Fitting a two-helix minibinder to cysteine-rich DPF motif domain-containing protein 1

The surface this binder covers is a stretch of strands and loops, dotted with greasy side chains and bordered by a charged helix. It belongs to cysteine-rich DPF motif domain-containing protein 1, from jawed vertebrates. All structures and effects here come from a prediction model, and real binding may differ.

The target: MASETEPRPLGTFECQLCALSAPYSYVGQKPPDTQAVVLLEESYIMKDPFSSDKARFLVLGSRCSVCSRLVCVGPDCSLFYSKRVCLPCVQENMSAFPQEIQQDVEKRKSTSKKHSNRP

The 71-residue starting binder: NLYEELKRELKRIIDEIEEEAERMVRELREEFRRRGLSEQEFRIFALQIYNVVDRIKSERFQFLEEFRRLQ

Predicted structure:
Amino acid sequence: MASETEPRPLGTFECQLCALSAPYSYVGQKPPDTQAVVLLEESYIMKDPFSSDKARFLVLGSRCSVCSRLVCVGPDCSLFYSKRVCLPCVQENMSAFPQEIQQDVEKRKSTSKKHSNRP
Amino acid sequence: NLYEELKRELKRIIDEIEEEAERMVRELREEFRRRGLSEQEFRIFALQIYNVVDRIKSERFQFLEEFRRLQ
């Protein structure tokens, strides 16, 4: 009886770095029910639970282009530079990235340590 | 030179966008707390804010690389 109000998820997305978990209903670059929307990468998408608009969606994450880990788009887990790359892979290959991205990653590390120390 | 000036100006704008995004995330956290929504729900919506910033930063870098190559 809830089929009209509850989209059928394809599965559960789980970030392999921060464990964020959410149902996803689509994987790809062209979310359904949207007009002329093309995502930069194949992404795990869920419906916006607070909107009645079928075209509204939430981006969860995608696979790291280097190691294939499933990672969310959060700044403590990955960044997008032509492709999605998880932070561990960026750090392992830091010199392959522009200096601005290296500085950004170092800033993220400092912020991540602060957040992880909060009870 | 022109490239270095553009790079500096775009970095300043990106830094301001990042600071605003962090403020928005803090406000979002308080709103979700007030409404009794879960930490997981908050994190998912915070991802949307961060994803916009991530996209803008990627666009900035691609633009600067194309500009540098054409000089």

Each candidate alters the template, the best design so far. Changed residues always belong to the binder, and the partners they touch belong to the target.

1. Problem: Is predicted binding impaired by R43Q+N51M+S58Y? Arg43 hydrogen-bonds to the Cys18 backbone and rests on Leu20, Asn51 meets Val73, and Ser58 meets Phe80. Solution: No, it's preserved, and the template stays. Met51 adds Val59 and Tyr58 adds Tyr81 and Ser82, but Gln43 loses the hydrogen bond. Gains and losses may cancel.

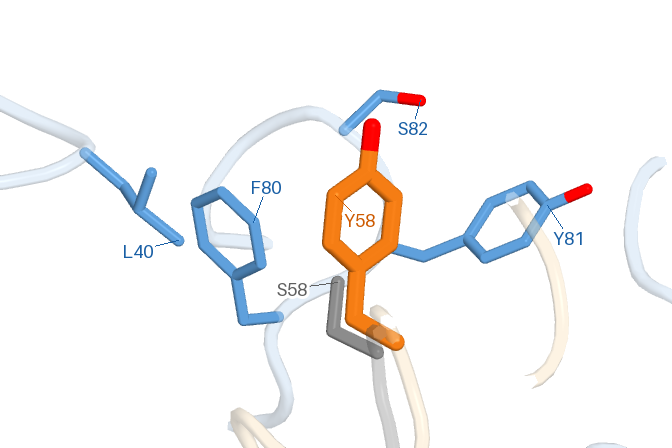
S58Y near target Phe80, Tyr81 and Ser82, with the old side chain gray, the new one orange and target residues blue. In every panel, a dashed line is a polar contact in that particular model; the description keeps to bonds found in a majority of the models.

2. Problem: What does D54I+Q62L do to predicted affinity? Asp54 lies against Leu79 and Phe80, hydrogen-bonds to the Phe80 backbone and forms a salt bridge with Arg84. Gln62 grazes Ser82. Solution: It lowers it sharply, and the model cannot place the binder reliably. Isoleucine can make neither of aspartate's polar links, a likely cause, though Leu62 may contribute.

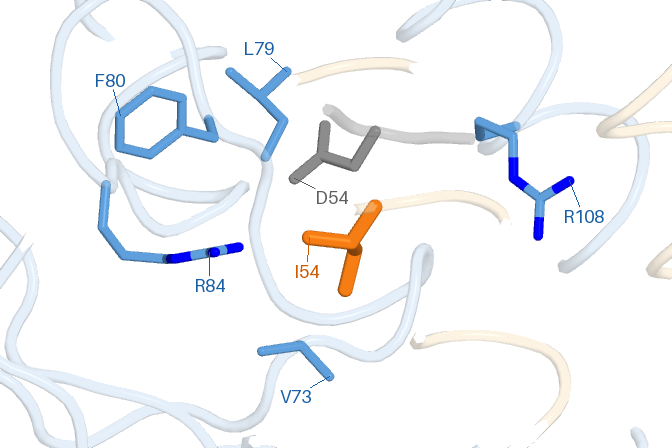
D54I near target Leu79, Phe80 and Arg84.

3. Problem: Is E41P+R43N+E59A expected to outbind the template? Glu41 skims Phe50, Arg43 holds Cys18 and Leu20, and Glu59 skims Leu40. Solution: No, it's predicted to be much poorer. The binder shifts, and none of the new residues keeps a steady contact. Proline may disturb the second helix, while asparagine lacks arginine's reach.

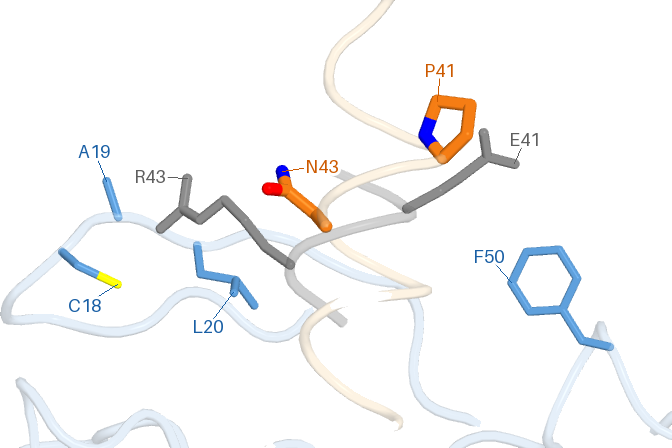
R43N and E41P near target Cys18, Leu20 and Phe50.

4. Problem: How would L37F+Y50H+F61K change engagement with the target? Leu37 touches Phe50, Tyr50 touches Pro75, and Phe61 sits against Tyr81 and Pro98. Solution: It weakens modelled engagement. Phe37 and His50 keep their partners, while Lys61 gives up Pro98 and pairs with Glu100. That salt bridge may be poor compensation for an aromatic ring.

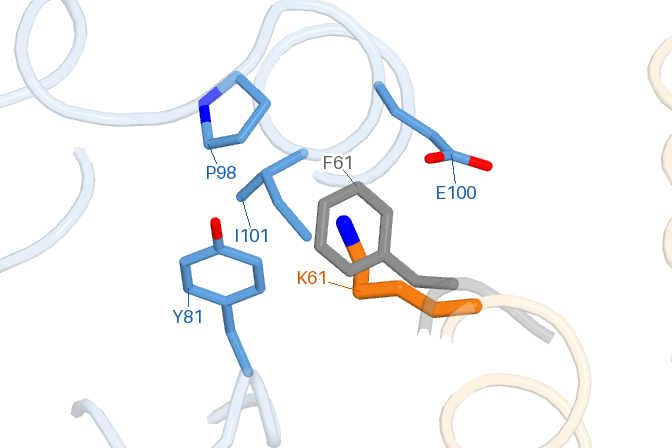
F61K near target Tyr81, Pro98 and Glu100.

5. Problem: Is predicted binding worse or better with R43G+R55P+E59L? Arg43 reaches Cys18 and Leu20, Arg55 leans on Leu40, and Glu59 only brushes it. Solution: Far worse, with no trustworthy placement. Glycine and proline both destabilize helices, so they probably undermine the one carrying most of the interface.

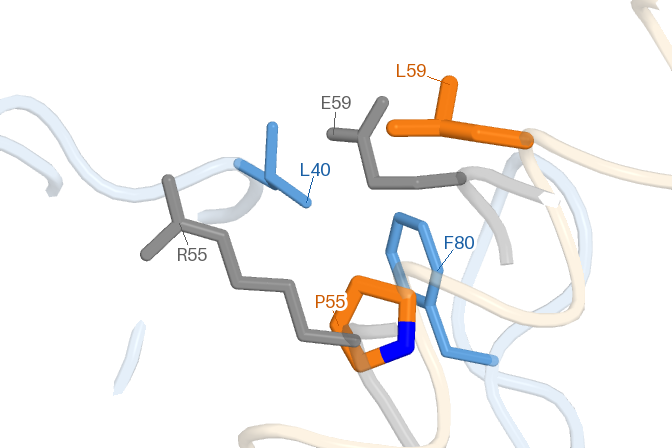
R55P and E59L near target Leu40 and Phe80.

6. Problem: Evaluate R43L+Q48F+N51G: better, worse or equivalent? Arg43 and Gln48 hydrogen-bond to the backbone at Cys18 and Val59, and touch Leu20 and Leu58, respectively. Asn51 meets Val73. Solution: A much worse binder, by prediction. Leu43 and Phe48 keep the greasy contacts but neither hydrogen bond, and Gly51 hardly reaches Val73. Binder residues 32 and 37 also release target Phe50. Nonpolar contact alone seems insufficient here.

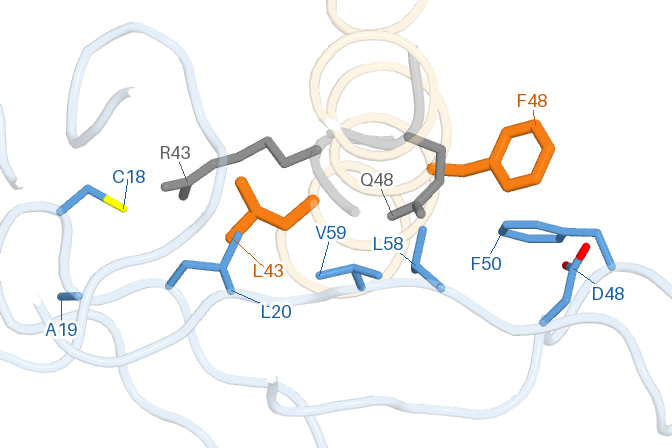
Q48F and R43L near target Cys18, Leu20, Leu58 and Val59.

7. Problem: Is predicted binding impaired by R55Y+Q62H? Arg55 rests on Leu40, and Gln62 grazes Ser82. Solution: Not at all; it's enhanced, and this becomes the template. Tyr55 spans Leu40, Glu41 and Phe80 and hydrogen-bonds to Glu41. His62 bonds to Ser82, and binder Ser58 to that residue's backbone. Together these apparently outweigh binder Arg43 losing its bond to Cys18.

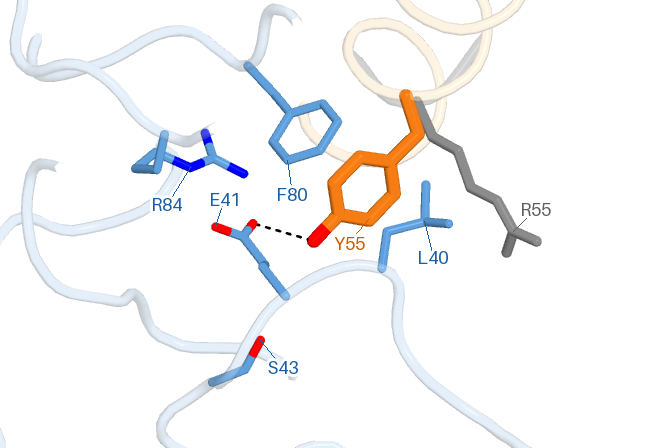
R55Y near target Leu40, Glu41 and Phe80.

8. Problem: What does L37F+R43K+S58T do to predicted affinity? Leu37 touches Phe50, Arg43 touches Leu20, and Ser58 meets Phe80 and bonds to the Ser82 backbone. Solution: It lowers it. Phe37 still meets Phe50, but Lys43 leaves Leu20, and Thr58 gains Tyr81 while dropping the hydrogen bond. Either loss could matter, as could Phe37, which also appears in candidate 4.

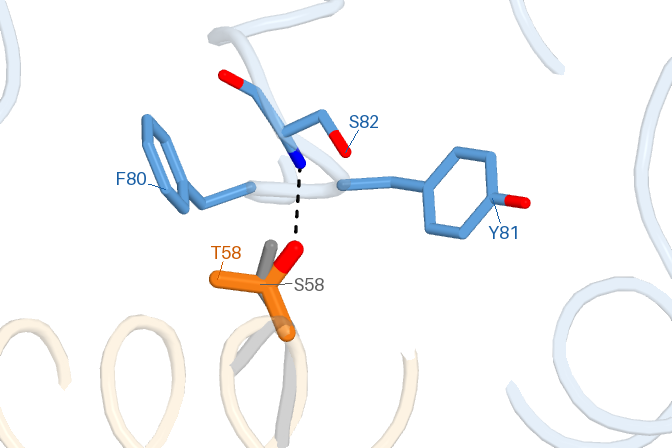
S58T near target Phe80, Tyr81 and Ser82.

9. Problem: Should E39D+Q48S+D54V bind better than the template? Glu39 has no steady partner. Gln48 bonds to the Val59 backbone, and Asp54 bonds to the Phe80 backbone and pairs with Arg84 and Arg108. Solution: No, it's predicted to be far poorer. The binder slides, leaving Ser48 on Phe50 and Val54 on Val73. Two polar anchors have gone, which probably explains the slip.

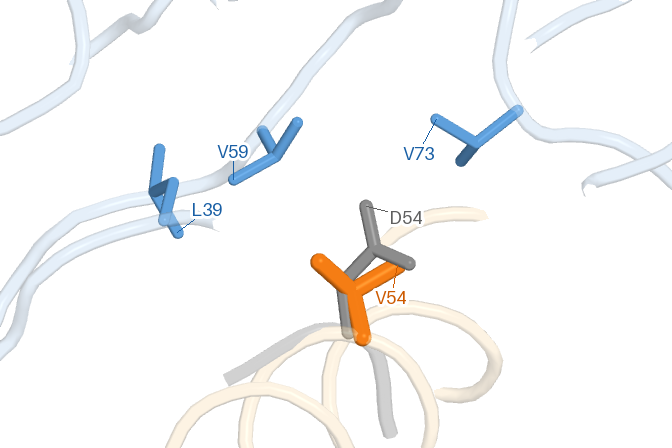
D54V near target Val59 and Val73, with the old binder laid onto the new pose.

10. Problem: How would Q40R+F45Y change engagement? Gln40 bonds to the Ser21 backbone, and Phe45 nestles among Asp48, Pro49, Phe50 and Leu58. Solution: It leaves modelled engagement about unchanged, so the template stays. Arg40 keeps the backbone bond, and Tyr45 trades the Pro49 contact for a hydrogen bond to Asp48. Both seem to do their predecessors' jobs.

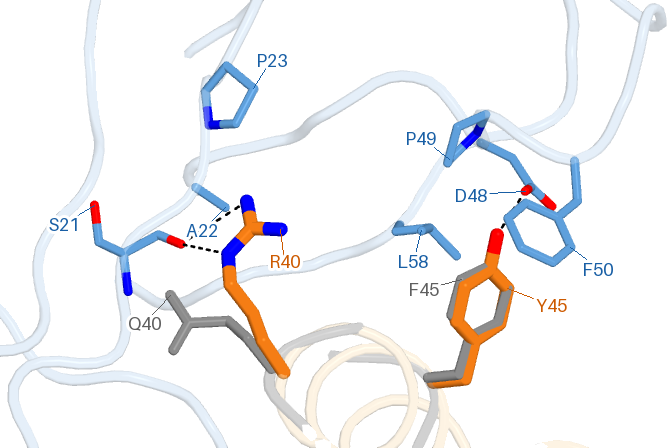
F45Y and Q40R near target Ser21, Asp48, Phe50 and Leu58.

11. Problem: Is predicted binding worse or better with Q48L+Y50M+H62S? Gln48 touches Leu58 and bonds to the Val59 backbone, Tyr50 covers Pro75, and His62 bonds to Ser82. Solution: Much worse; the model finds no dependable arrangement. Leucine cannot replace glutamine's hydrogen bond, though losing the two rings may also count.

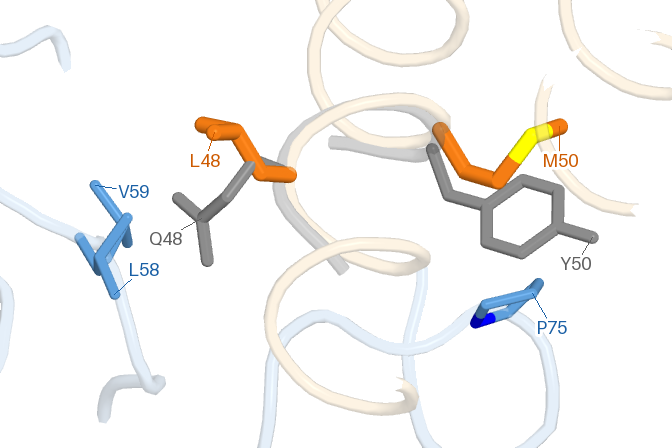
Q48L and Y50M near target Leu58, Val59 and Pro75, with the variant laid onto the earlier pose.

12. Problem: Evaluate F32L+F45Y+Q48M: better, worse or equivalent? Phe32 and Phe45 both touch Phe50, while Gln48 holds the Val59 backbone. Solution: A far worse predicted binder. It shifts, Leu32 loses contact, Tyr45 keeps only Phe50, and Met48 meets Phe50 and Leu58 without a hydrogen bond. Candidate 10 tolerates Tyr45, so suspicion falls on the other two changes.

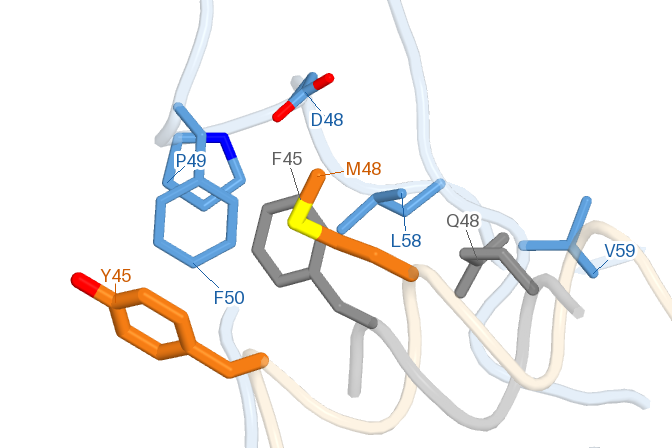
F45Y and Q48M near target Phe50, Leu58 and Val59.

13. Problem: Is predicted binding impaired by E39V+Y55I+S58D? Glu39 has no steady partner, Tyr55 spans Leu40, Glu41 and Phe80, and Ser58 touches Phe80 and bonds to the Ser82 backbone. Solution: No, it's preserved, and the template stands. Ile55 keeps only Leu40, while Asp58 retains the bond and adds Tyr81. Tyrosine's extra contacts appear dispensable, at least in this combination.

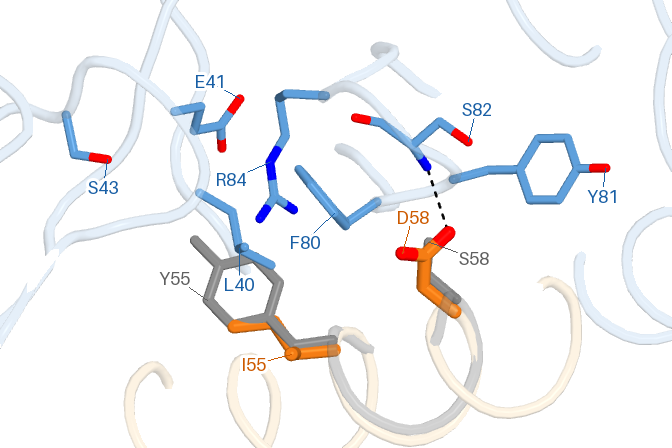
Y55I and S58D near target Leu40, Glu41, Phe80 and Ser82.

14. Problem: What does L37I+Q40T+S58N do to predicted affinity? Leu37 meets Phe50, Gln40 bonds to the Ser21 backbone, and Ser58 touches Phe80 and bonds to the Ser82 backbone. Solution: It raises it, and all three changes enter the template. Ile37 and Asn58 keep the same partners, while Thr40 merely brushes Leu20 and Ser21. The contacts don't explain the gain.

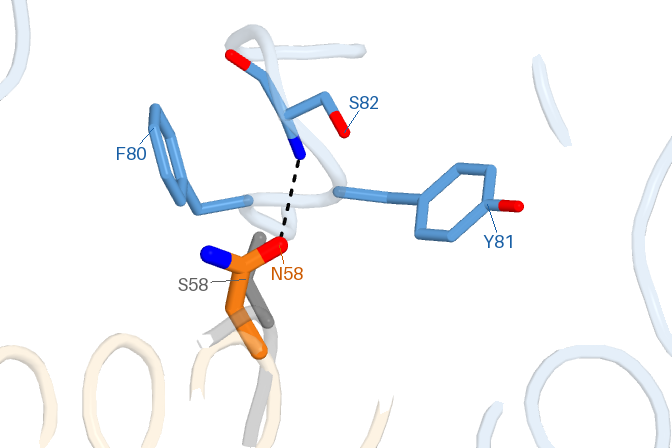
S58N near target Phe80, Tyr81 and Ser82.

15. Problem: Is I13M+E18D+A21G expected to be the better binder? Ile13 and Ala21 make no steady target contact, and Glu18 pairs with Lys107 near the like-charged Asp104. Solution: No, it's on par with the template in the prediction and is set aside. Asp18 keeps both the attraction and the repulsion, and the other two remain out of contact, which may be why.

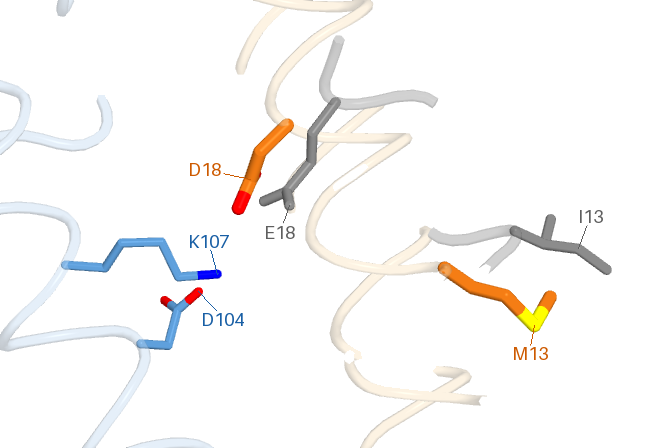
E18D and I13M, shown with target Asp104 and Lys107.

16. Problem: How would Y3F+K11R+E41M change engagement? Tyr3 and Lys11 lack steady partners, and Glu41 skims Pro49 and Phe50. Solution: It leaves predicted engagement much the same, and the template stays. Met41 settles on Pro49, but binder Phe45 and Phe32 lose Pro49 and Phe50, respectively, perhaps an even exchange.

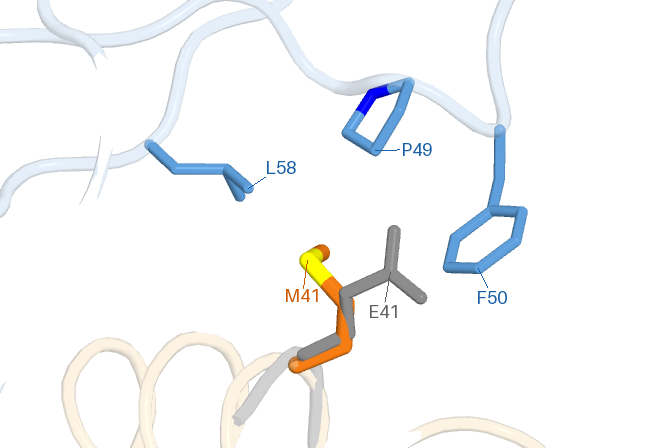
E41M near target Pro49, Phe50 and Leu58.

17. Problem: Is predicted binding worse or better with K11R+E41M+N51L? Lys11 has no steady partner, Glu41 skims Pro49 and Phe50, and Asn51 touches Val73 and bonds to Arg84. Solution: Better, giving a new template. Arg11 bonds to Gln103, Met41 meets Pro49, and Leu51 sits against Val59 and Val73. Comparison with candidate 16 points to leucine suiting these valines, though Y3F also differs, and candidate 1 reaches both with methionine for no net gain.

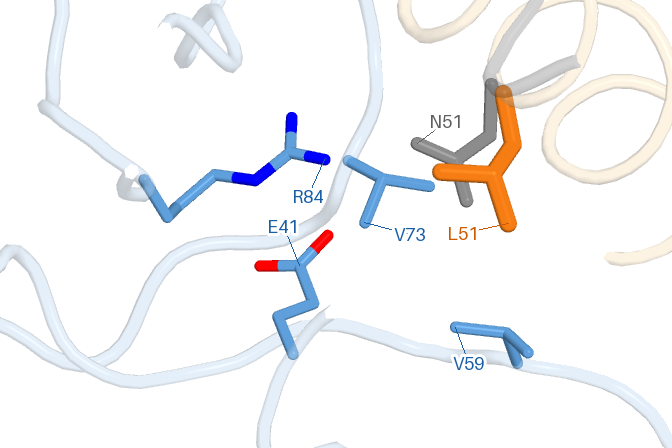
N51L near target Val59, Val73 and Arg84.

18. Problem: Evaluate D15A+F63L: better, worse or equivalent? Asp15 forms a salt bridge with Lys107, and Phe63 has no steady target contact. Solution: Equivalent in the model, so the template remains. The bridge disappears, but binder Arg11 forms one with Glu100, possibly compensating.

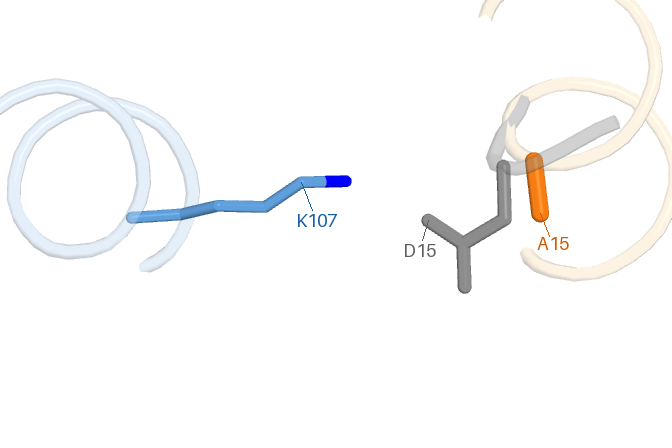
D15A near target Lys107.

19. Problem: Is predicted binding impaired by I13M+I14V+D15A? Neither isoleucine steadily touches the target, and Asp15 pairs with Lys107. Solution: No, it's preserved, and the template is kept. Again binder Arg11 finds Glu100 as the Lys107 bridge goes, suggesting these charge pairs are interchangeable.

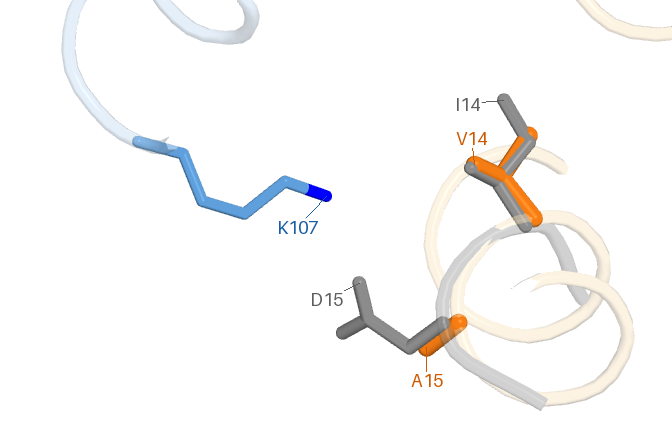
D15A and I14V, shown with target Lys107.

The best design overall is candidate 17, carrying K11R+L37I+Q40T+E41M+N51L+R55Y+S58N+Q62H. It is predicted to bind far better than the starting binder, with a confidently modelled interface.

Its sequence: NLYEELKRELRRIIDEIEEEAERMVRELREEFRRRGISETMFRIFALQIYLVVDYIKNERFHFLEEFRRLQ

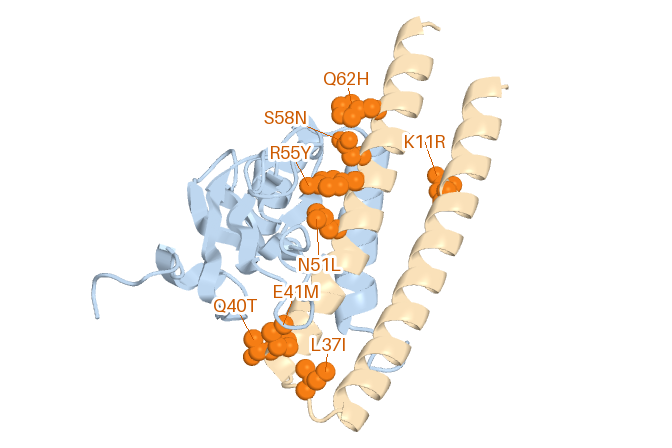
The final complex, with the target pale blue, the binder pale orange and side chains that differ from the start as orange spheres.

So what does this target want? The predictions favor an intact second helix combining greasy contacts with polar anchors. Binder Gln48 bonds to the target's Val59 backbone, and binder Asp54 holds the target's Phe80 backbone and Arg84. Every candidate replacing either fares far worse in the model, although always alongside other changes.

Around these anchors, the favored design places nonpolar binder residues Ile44, Phe45, Leu47 and Leu51 across target Leu20, Phe50, Leu58, Val59 and Val73. Rings at binder positions 50 and 61 cover target Pro75 and Tyr81. Binder Asn58 and His62 hydrogen-bond to target Ser82, and position 55 accepts tyrosine or isoleucine against target Leu40. The first helix adds polar contacts that appear more forgiving.

The predictions argue against proline or glycine in the second helix and against nonpolar replacements for either anchor. More tentatively, they disfavor phenylalanine at binder position 37 and replacing binder Arg43, where only glutamine appears in a candidate that holds level.